Sequence edits in a minibinder modeled against a DUF86 domain-containing protein

The binder covers a largely helical surface of a DUF86 domain-containing protein from Candidatus Beckwithbacteria. Leucine and alanine side chains form a nonpolar patch there, bordered by charged and polar residues, with a tyrosine-bearing segment to one side. All structures here are computed, and every effect on binding is an estimate drawn from them that no experiment has checked.

Target sequence: MALDRDQINQKLAQLEDYLKQLAQLKSEPKSSFTESSLVELAAERGIYKACQQTIDIAQSLNAELGFGPPRFYRDLFTQLGKKGVISKKLQLKLEKMAGLRNKLAHEYAKVNPEEIYQIITQDYQDLIDFSRTVARYLKTLPKQAADIVNRNQHH

Starting binder sequence, 77 residues: MKKAEDMSKKELAFAFADLIFEAVASGDPEKKGRQPDYKERYDKVAKQLVKKFNSKEGSPKALVKLVRAFLRELAKE

Predicted complex (target, then binder):
């Protein structure tokens, strides 16, 4: 099993950018999430982008660890938990997030403004925790392991 | 990169939502501290939204309302 650390680190940097942008919305009053179409659209889209990037990182990790594509996005986090890449506690939170991403990805489901507010103020921390955990996990790997066991090119 | 003129209504709505997220995250929608080509990207998408949706208004607030209404209509199906 080979891990492309450079590719995953690039995806982590992009996730951190999205999370930094989302943090700007934490200063918005709760009423903005029901009374400002601008804030509502921004929040919904920003959450989707951060969730999608988290899923993309998990997909890259699963593929590099030799797993095939799962049927459901939540299974990506189940496998990472089984492999000890993330804690069981974080696994369960991210499986829940994958359900939210599916609602936002289809754009046909109405997302409750209270859910959006909670995500912006509380639950997005789980995505920060994921980013930090993956970065730490990559540091535990031997430098030569990626060169020796890398079965795929970086592209 | 798909040109704005080749985008469907759905693609335009998402591209616009991406631009609004970028603007709100900067803290100043009128200032471009994010990407040097923001205004160009915004103008291309906004022009096509007005055209494809036959909108009477092209202001940012009008387009936000238009895009949200369209996305809500898709969610009913």
């Amino acid at each position: 099993m080979a891990l492309d650390r450079d590719q995953i680190n690039q995806k982590l940097a992009q996730l951190e950018d999205y999370l930094k942008q989302l943090a700007q919305l934490k200063s918005e009053p709760k009423s903005s999430f029901t009374e400002s179409s601008l804030v509502e659209l921004a929040a919904e889209r920003g959450i989707y982008k951060a969730c999608q990037q988290t899923i993309d990182i998990a997909q890259s990790l699963n593929a590099e660890l030799g797993f095939g594509p799962p049927r459901f996005y939540r299974d990506l986090f189940t496998q990472l938990g089984k492999k000890g890449v993330i804690s069981k506690k974080l696994q369960l939170k991210l499986e829940k997030m994958a359900g939210l991403r599916n609602k936002l990805a289809h754009e046909y489901a109405k997302v409750n403004p209270e859910e959006i507010y909670q995500i912006i103020t509380q639950d997005y921390q789980d995505l920060i925790d994921f980013s930090r955990t993956v970065a730490r996990y990559l540091k535990t790997l031997p430098k030569q392991a990626a060169d020796i066991v890398n079965r795929n090119q970086h592209h | 990169m798909k040109k704005a003129e080749d985008m469907s209504k759905k693609e335009l709505a998402f591209a616009f939502a991406d631009l609004i997220f970028e603007a709100v995250a900067s803290g100043d929608p009128e200032k471009k501290g994010r990407q040097p080509d923001y205004k160009e990207r915004y103008d291309k998408v906004a022009k096509q939204l007005v055209k494809k949706f036959n909108s009477k208004e092209g202001s940012p607030k009008a387009l936000v309302k238009l895009v949200r209404a369209f996305l809500r209509e898709l969610a009913k199906e």

In the starting model, binder helix 1 lays Phe16, Ala17, Ile20, Phe21 and Val24 across the patch around target Leu38, Leu41 and Ala42. On the same helix, Phe14 and Asp18 meet target Arg45, and Ala25 meets target Gln21. Binder helix 4 adds Val64, Val67, Arg68 and Ala75, which together reach from target Ser37 to the segment around target Tyr108. Edits always refer to binder positions. Each mutant is made from, and compared with, the best design so far, which is initially the starting sequence.

1. The mutant carrying Asp18Thr and Ala25Tyr is predicted to weaken binding greatly. Before the edits, binder Asp18 forms salt bridges with target Arg45 and Lys49, and binder Ala25 rests against target Gln21. The mutant cannot be placed reliably on the target, so its contacts are unknown. Threonine removes a negative charge beside basic residues, while tyrosine puts a large ring where a methyl group sat. Either could be responsible, and neither edit is kept.

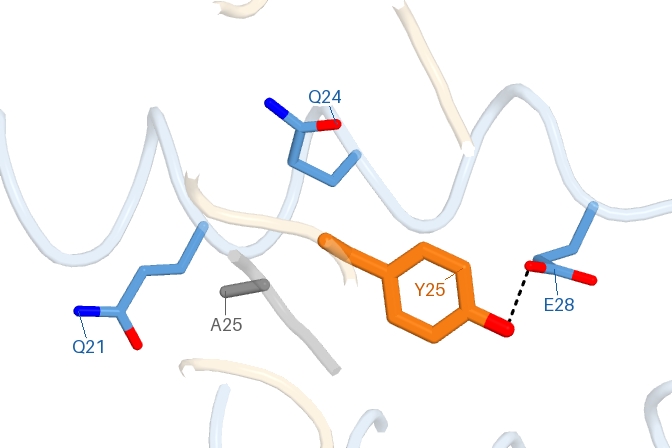
Ala25Tyr near target Gln21, Gln24 and Glu28, with the old side chain in gray, the new one in orange and target residues in blue. Only one of the repeated predictions is pictured each time, with dashes for its possible hydrogen bonds; the description keeps to bonds found in a majority of the models.

2. Ala25Met, made alone, is computed to be strongly unfavorable. Again the model gives no dependable binding arrangement. Methionine is flexible but much longer than alanine, and the likely inference is that the end of binder helix 1 lies too close to the target around Gln21 to admit a large side chain. Bulk at this position could therefore be enough to explain mutant 1. Ala25 stays.

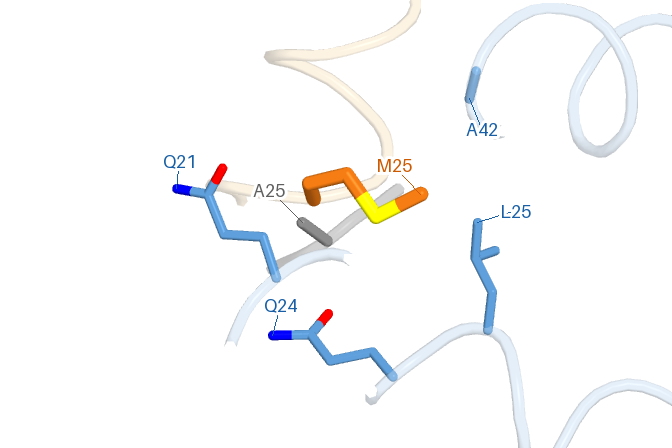
Ala25Met with target Gln21, Gln24, Leu25 and Ala42.

3. Phe14Gln together with Ala17Ile comes out behind in the prediction. Binder Phe14 lies against target Arg45, whereas glutamine finds no lasting partner. Ile17 touches target Leu41 and Arg45, as alanine does. Elsewhere, binder Asp18, Phe21 and Arg68 lose close contact with target Arg45, Leu22 and Ser37, respectively. Loss of the ring or crowding by the branched isoleucine may loosen the fit, but the two effects cannot be separated. Both edits are dropped.

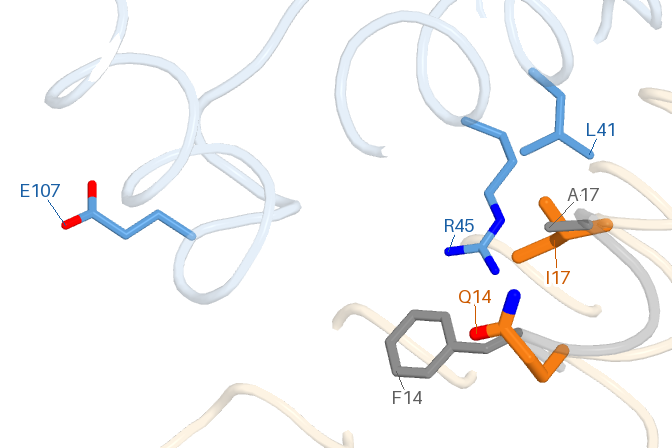
Ala17Ile and Phe14Gln with target Leu41, Arg45 and Glu107.

4. The combination of Ala17Tyr and Val64Ser is predicted to leave binding about unchanged. Binder Tyr17 still meets target Leu41 and Arg45. Ser64 exchanges valine's contacts with target Ser37 and Leu38 for a hydrogen bond to the backbone of target Ser36. Binder Phe14 and Pro60 now reach target Tyr108 and Leu38, respectively, and binder Arg72 pairs with target Glu35, while binder Phe16 and Ile20 lose target Leu41. Gains and losses may roughly cancel, and position 17 evidently can hold a large residue in this setting. The starting sequence remains the best design so far.

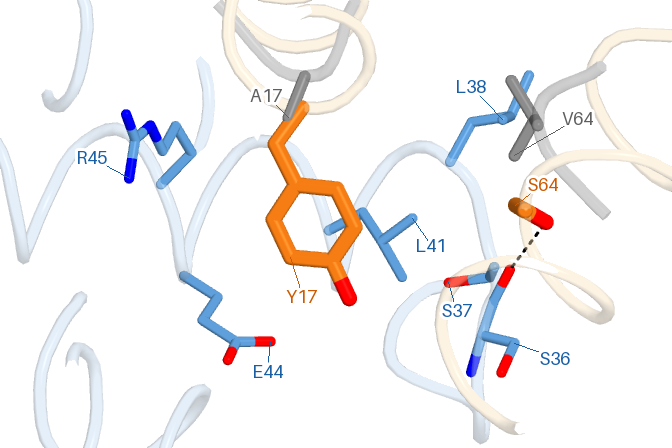
Val64Ser and Ala17Tyr with target Ser36, Ser37, Leu38, Leu41, Glu44 and Arg45.

5. The single edit Phe16Arg is predicted to be very harmful. Binder Phe16 sits against target Leu41, and with arginine in its place no trustworthy complex emerges. A charged group is a poor partner for leucine and is costly to shield from water. Because mutant 4 loses the same contact without penalty, the phenylalanine may also matter for holding the binder's own helices together. It is retained.

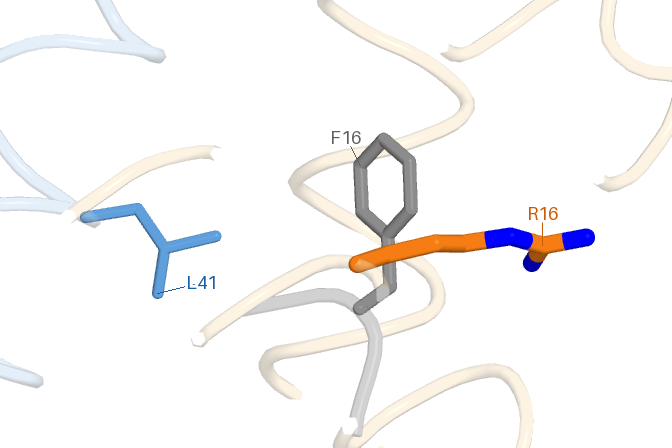
Phe16Arg beside target Leu41.

6. Pairing Phe14Glu with Val64Tyr is computed to be unfavorable. Binder Glu14 touches target Arg45 but forms no salt bridge, despite the opposite charges. Tyr64 contacts target Ser36, Leu38 and Leu41 and hydrogen-bonds to target Glu40. However, the binder shifts on the target, and its Arg68 no longer lies against target Ser37, Glu40 and Leu41. The tyrosine may gain its contacts by displacing this neighbor, although the glutamate could share the blame. Neither edit is carried forward.

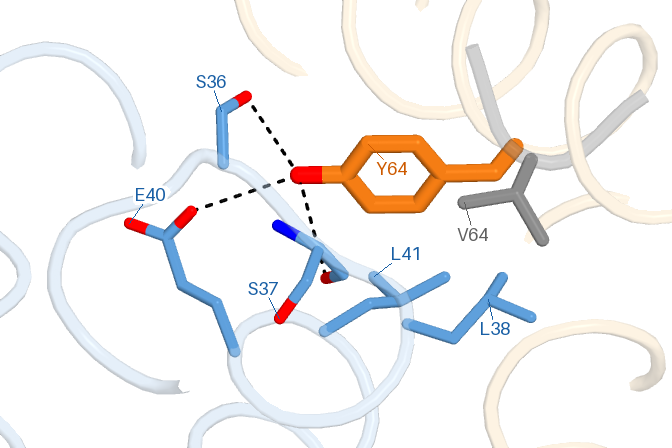
Val64Tyr with target Ser36, Ser37, Leu38, Glu40 and Leu41.

7. Phe14Ile is predicted to be harmless, with no clear gain. Isoleucine only grazes target Arg45, against which the phenylalanine ring lies, and binder Asp18 also loses some contact with that arginine. An aromatic ring thus appears dispensable at position 14, at least when another nonpolar group replaces it. The best design so far is unchanged.

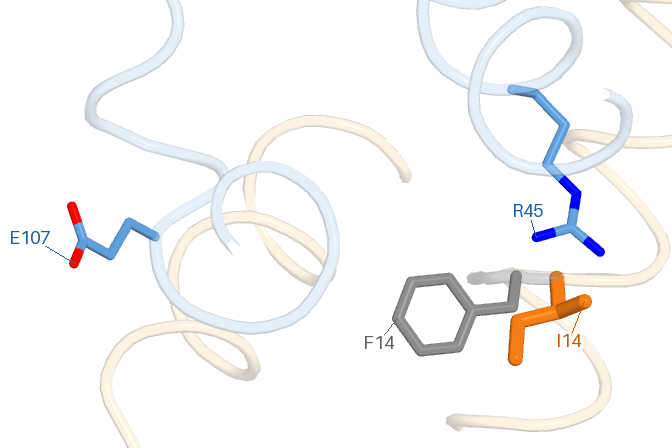
Phe14Ile with target Arg45 and Glu107.

8. The mutant with Phe14Tyr and Ala25Ser is predicted to strengthen binding. Binder Tyr14 keeps the ring against target Arg45, and Ser25 keeps the contact with target Gln21. Binder Asp18 and Arg68 lose some contact with target Arg45 and Ser37, respectively. Each edit adds a hydroxyl group with little change in size, which plausibly suits these polar neighbors, but no new contact accounts for the gain and neither edit can be credited alone. This mutant becomes the best design so far.

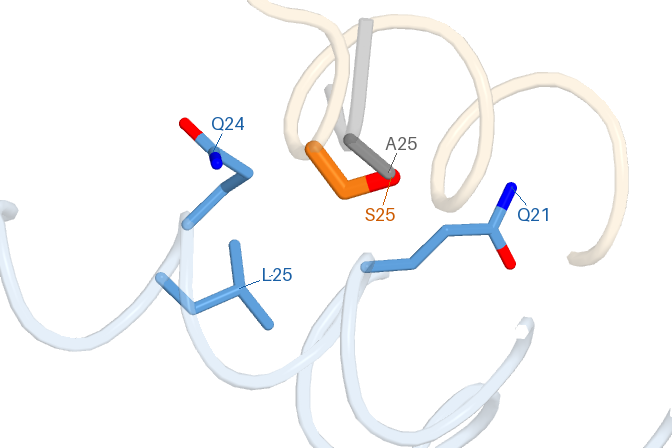
Ala25Ser with target Gln21, Gln24 and Leu25.

9. Glu22Leu combined with Val64Ile is predicted to weaken binding. Binder residue 22 only brushes target Gln21, whether it is glutamate or leucine. Binder Val64 at this stage touches target Ser37, Leu38 and Leu41, and isoleucine loses Leu41 despite being larger. The cost could come from a poorer fit at position 64 or from leaving a leucine largely exposed at position 22. Both edits are set aside.

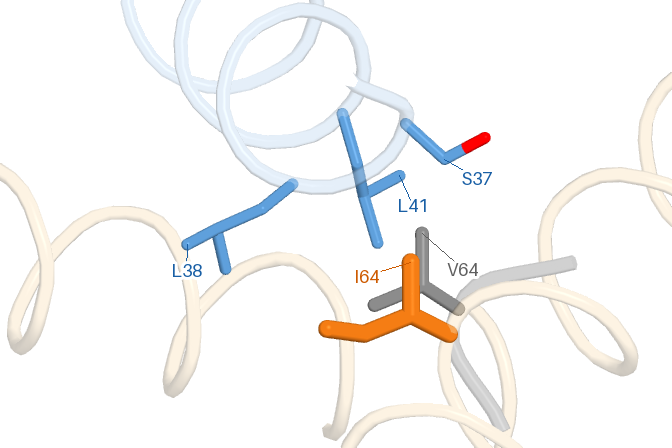
Val64Ile with target Ser37, Leu38 and Leu41.

10. Ser55Ala comes out ahead in the prediction. The residue lies in a binder loop and makes no persistent contact with the target in either form. Elsewhere, binder Arg68 and Arg72 gain salt bridges with target Glu35, while binder Val64 loses target Ser37 and Arg68 loses close contact with target Glu40. The effect is presumably indirect, perhaps through the way the loop positions helix 4. Ala55 joins Tyr14 and Ser25 in the best design so far.

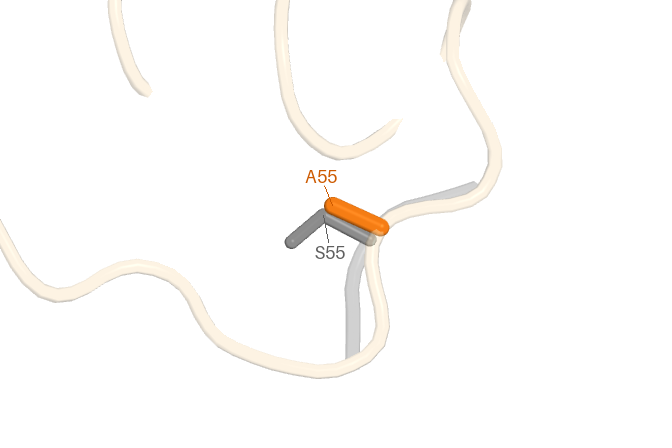
Ser55Ala, with no target residue near enough to be drawn.

11. Tyr14Gln with Arg68Pro is predicted to be harmful. Binder Arg68 forms salt bridges with target Glu35 and Glu44, hydrogen-bonds to target Tyr108 and lies against target Leu41. Proline keeps none of these contacts and, lacking a backbone amide hydrogen, may also distort helix 4. Binder Gln14 scarcely reaches target Arg45, and binder Arg72 loses target Glu35. New contacts from binder Pro60 to target Leu38 and from binder Val64 to target Ser37 apparently do not compensate. Both edits remove interactions, so the cost cannot be assigned to one, and neither is kept.

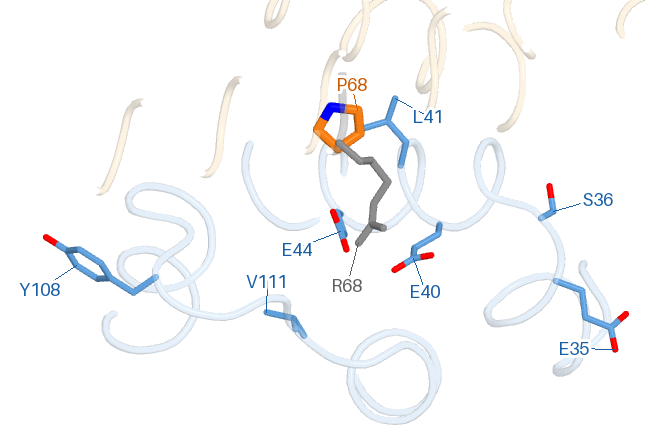
Arg68Pro with target Glu35, Ser36, Glu40, Leu41, Glu44, Tyr108 and Val111.

12. Tyr14Phe and Ser25Ala, which restore the starting residues at these positions, are computed to be unfavorable. In the best design so far, binder Ser25 hydrogen-bonds to target Gln21. Alanine still touches that glutamine but cannot make the bond, while either ring at position 14 lies against target Arg45. The salt bridges from binder Arg68 and Arg72 to target Glu35 also disappear, although binder Val64 regains target Ser37 and Arg68 regains target Glu40. The result agrees with mutant 8 and suggests a role for the serine hydroxyl, without isolating it. Tyr14 and Ser25 stay.

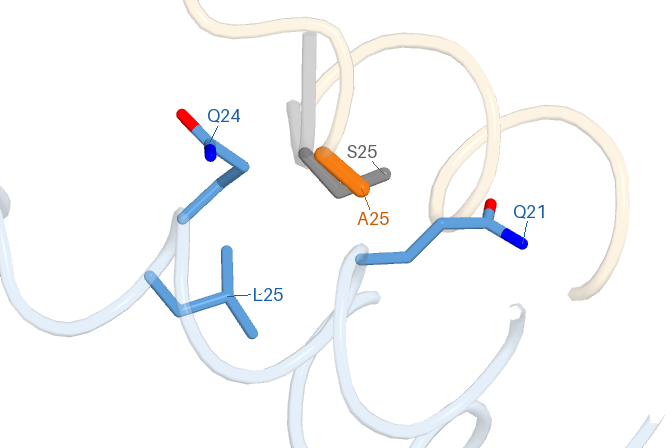
Ser25Ala with target Gln21, Gln24 and Leu25.

13. Leu71Ala is predicted to weaken binding severely. Both leucine and alanine at this helix 4 position touch target Tyr108, but alanine offers the ring much less nonpolar surface. Binder Ala75 also loses target Glu107 and Tyr108, and binder Arg68 loses its salt bridge with target Glu35. The leucine probably seats the end of the helix against this part of the target, and it may support the binder's core as well. The edit is discarded.

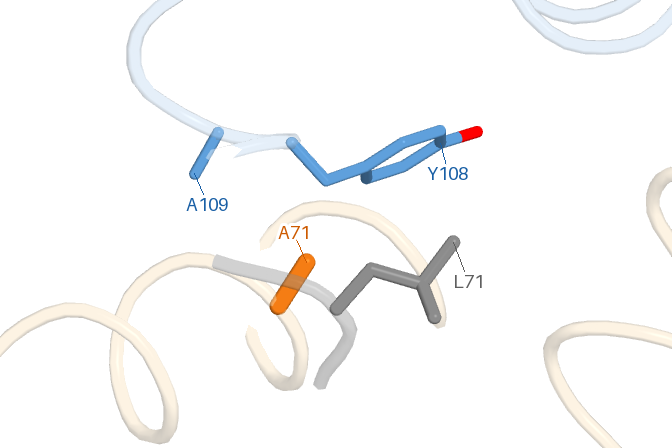
Leu71Ala with target Tyr108 and Ala109.

14. Lys3Arg together with Gln48Glu is computed to be roughly neutral. Binder residue 3 lies in a loop near the N terminus and residue 48 in helix 3, and neither engages the target before or after the change. The first edit preserves a positive charge, and the second adds a negative one away from the interface. The contacts stay as they are, and the mutant is not adopted.

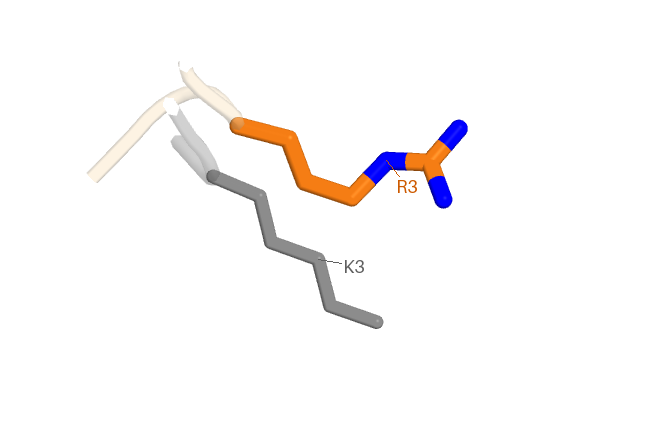
Lys3Arg, which has no target residue close enough to show.

15. Gly33Ala together with Gln48Glu is predicted to be helpful. Neither binder position, in helices 2 and 3 respectively, has a lasting target contact. Binder Arg68 regains close contact with target Glu40, while it and binder Arg72 lose their salt bridges with target Glu35, so the contacts do not explain the gain. Alanine favors a helix more than glycine does and may steady the fold. The neutral result of mutant 14, which shares Gln48Glu, points toward Gly33Ala, although that edit is never tested alone. Both edits enter the best design so far.

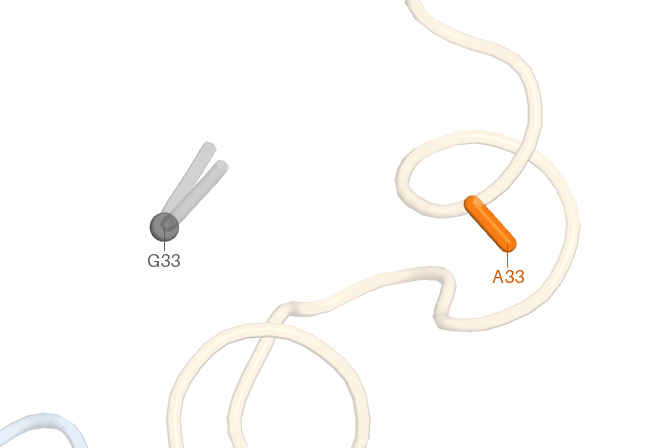
Gly33Ala, with the old binder superimposed on the new pose and no target residue near enough to be drawn.

16. The mutant carrying Asp18Tyr and Phe21Ile comes out far behind in the prediction. Binder Asp18 pairs with target Arg45 and Lys49, and binder Phe21 nestles among target Gln21, Leu22, Ala42, Arg45, Gly46 and Lys49. After the edits, the model finds no reliable placement for the binder. Tyrosine cannot supply the negative charge, and isoleucine probably cannot fill the hollow left by the target's small alanine and glycine. Their separate costs are unknown, and both edits are dropped.

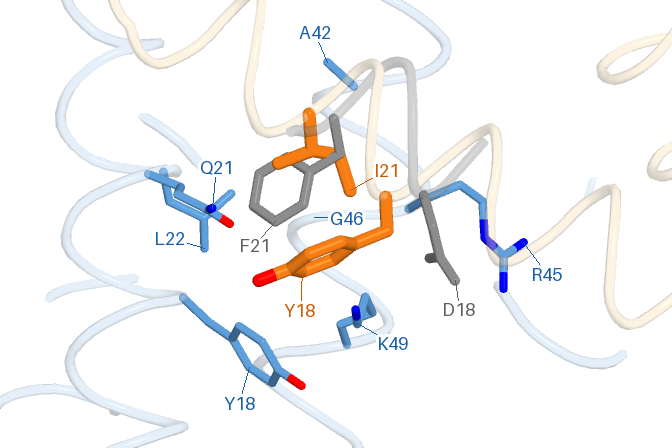
Phe21Ile and Asp18Tyr with target Tyr18, Gln21, Leu22, Ala42, Arg45, Gly46 and Lys49.

The best design overall is mutant 15, which carries Phe14Tyr, Ala25Ser, Gly33Ala, Gln48Glu and Ser55Ala. It comes out far ahead of the starting design in the prediction, and its interface is modeled with confidence.

Final binder sequence: MKKAEDMSKKELAYAFADLIFEAVSSGDPEKKARQPDYKERYDKVAKELVKKFNAKEGSPKALVKLVRAFLRELAKE

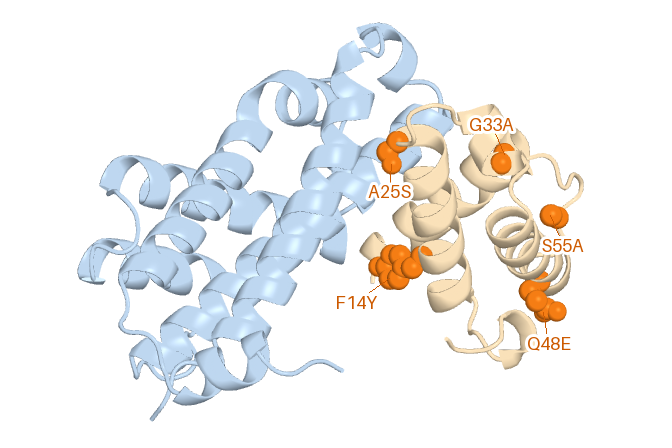
The whole final complex, with the target in pale blue, the binder in pale orange and the side chains that differ from the start as orange spheres.

On binder helix 1, the predictions favor nonpolar side chains at Phe16, Ile20 and Val24 over target Leu38, Leu41 and Ala42, although positions 20 and 24 are never varied. They favor keeping Phe21 in the hollow by target Gly46 and Asp18 opposite target Arg45 and Lys49, with the caveat that these two are changed only alongside other edits. Position 25 needs to be small, and serine there can hydrogen-bond to target Gln21. Position 14 accepts an aromatic or nonpolar residue beside target Arg45, with tyrosine in the best design.

On binder helix 4, the predictions favor a compact Val64 by target Leu38 and Leu41, Arg68 reaching target Glu40, Glu44 and Tyr108, and a full-sized leucine at position 71 against target Tyr108. Binder Arg72 and Ala75 extend this contact along target Glu107 to Ala109, whereas salt bridges to target Glu35 appear optional. Away from the interface, the favored design has alanine at positions 33 and 55. The clearest changes to avoid are bulk at position 25, arginine at 16 and truncation at 71. Glutamine or glutamate at 14, larger residues at 64 and proline at 68 also warrant caution, as they appear only in paired edits computed to be unfavorable.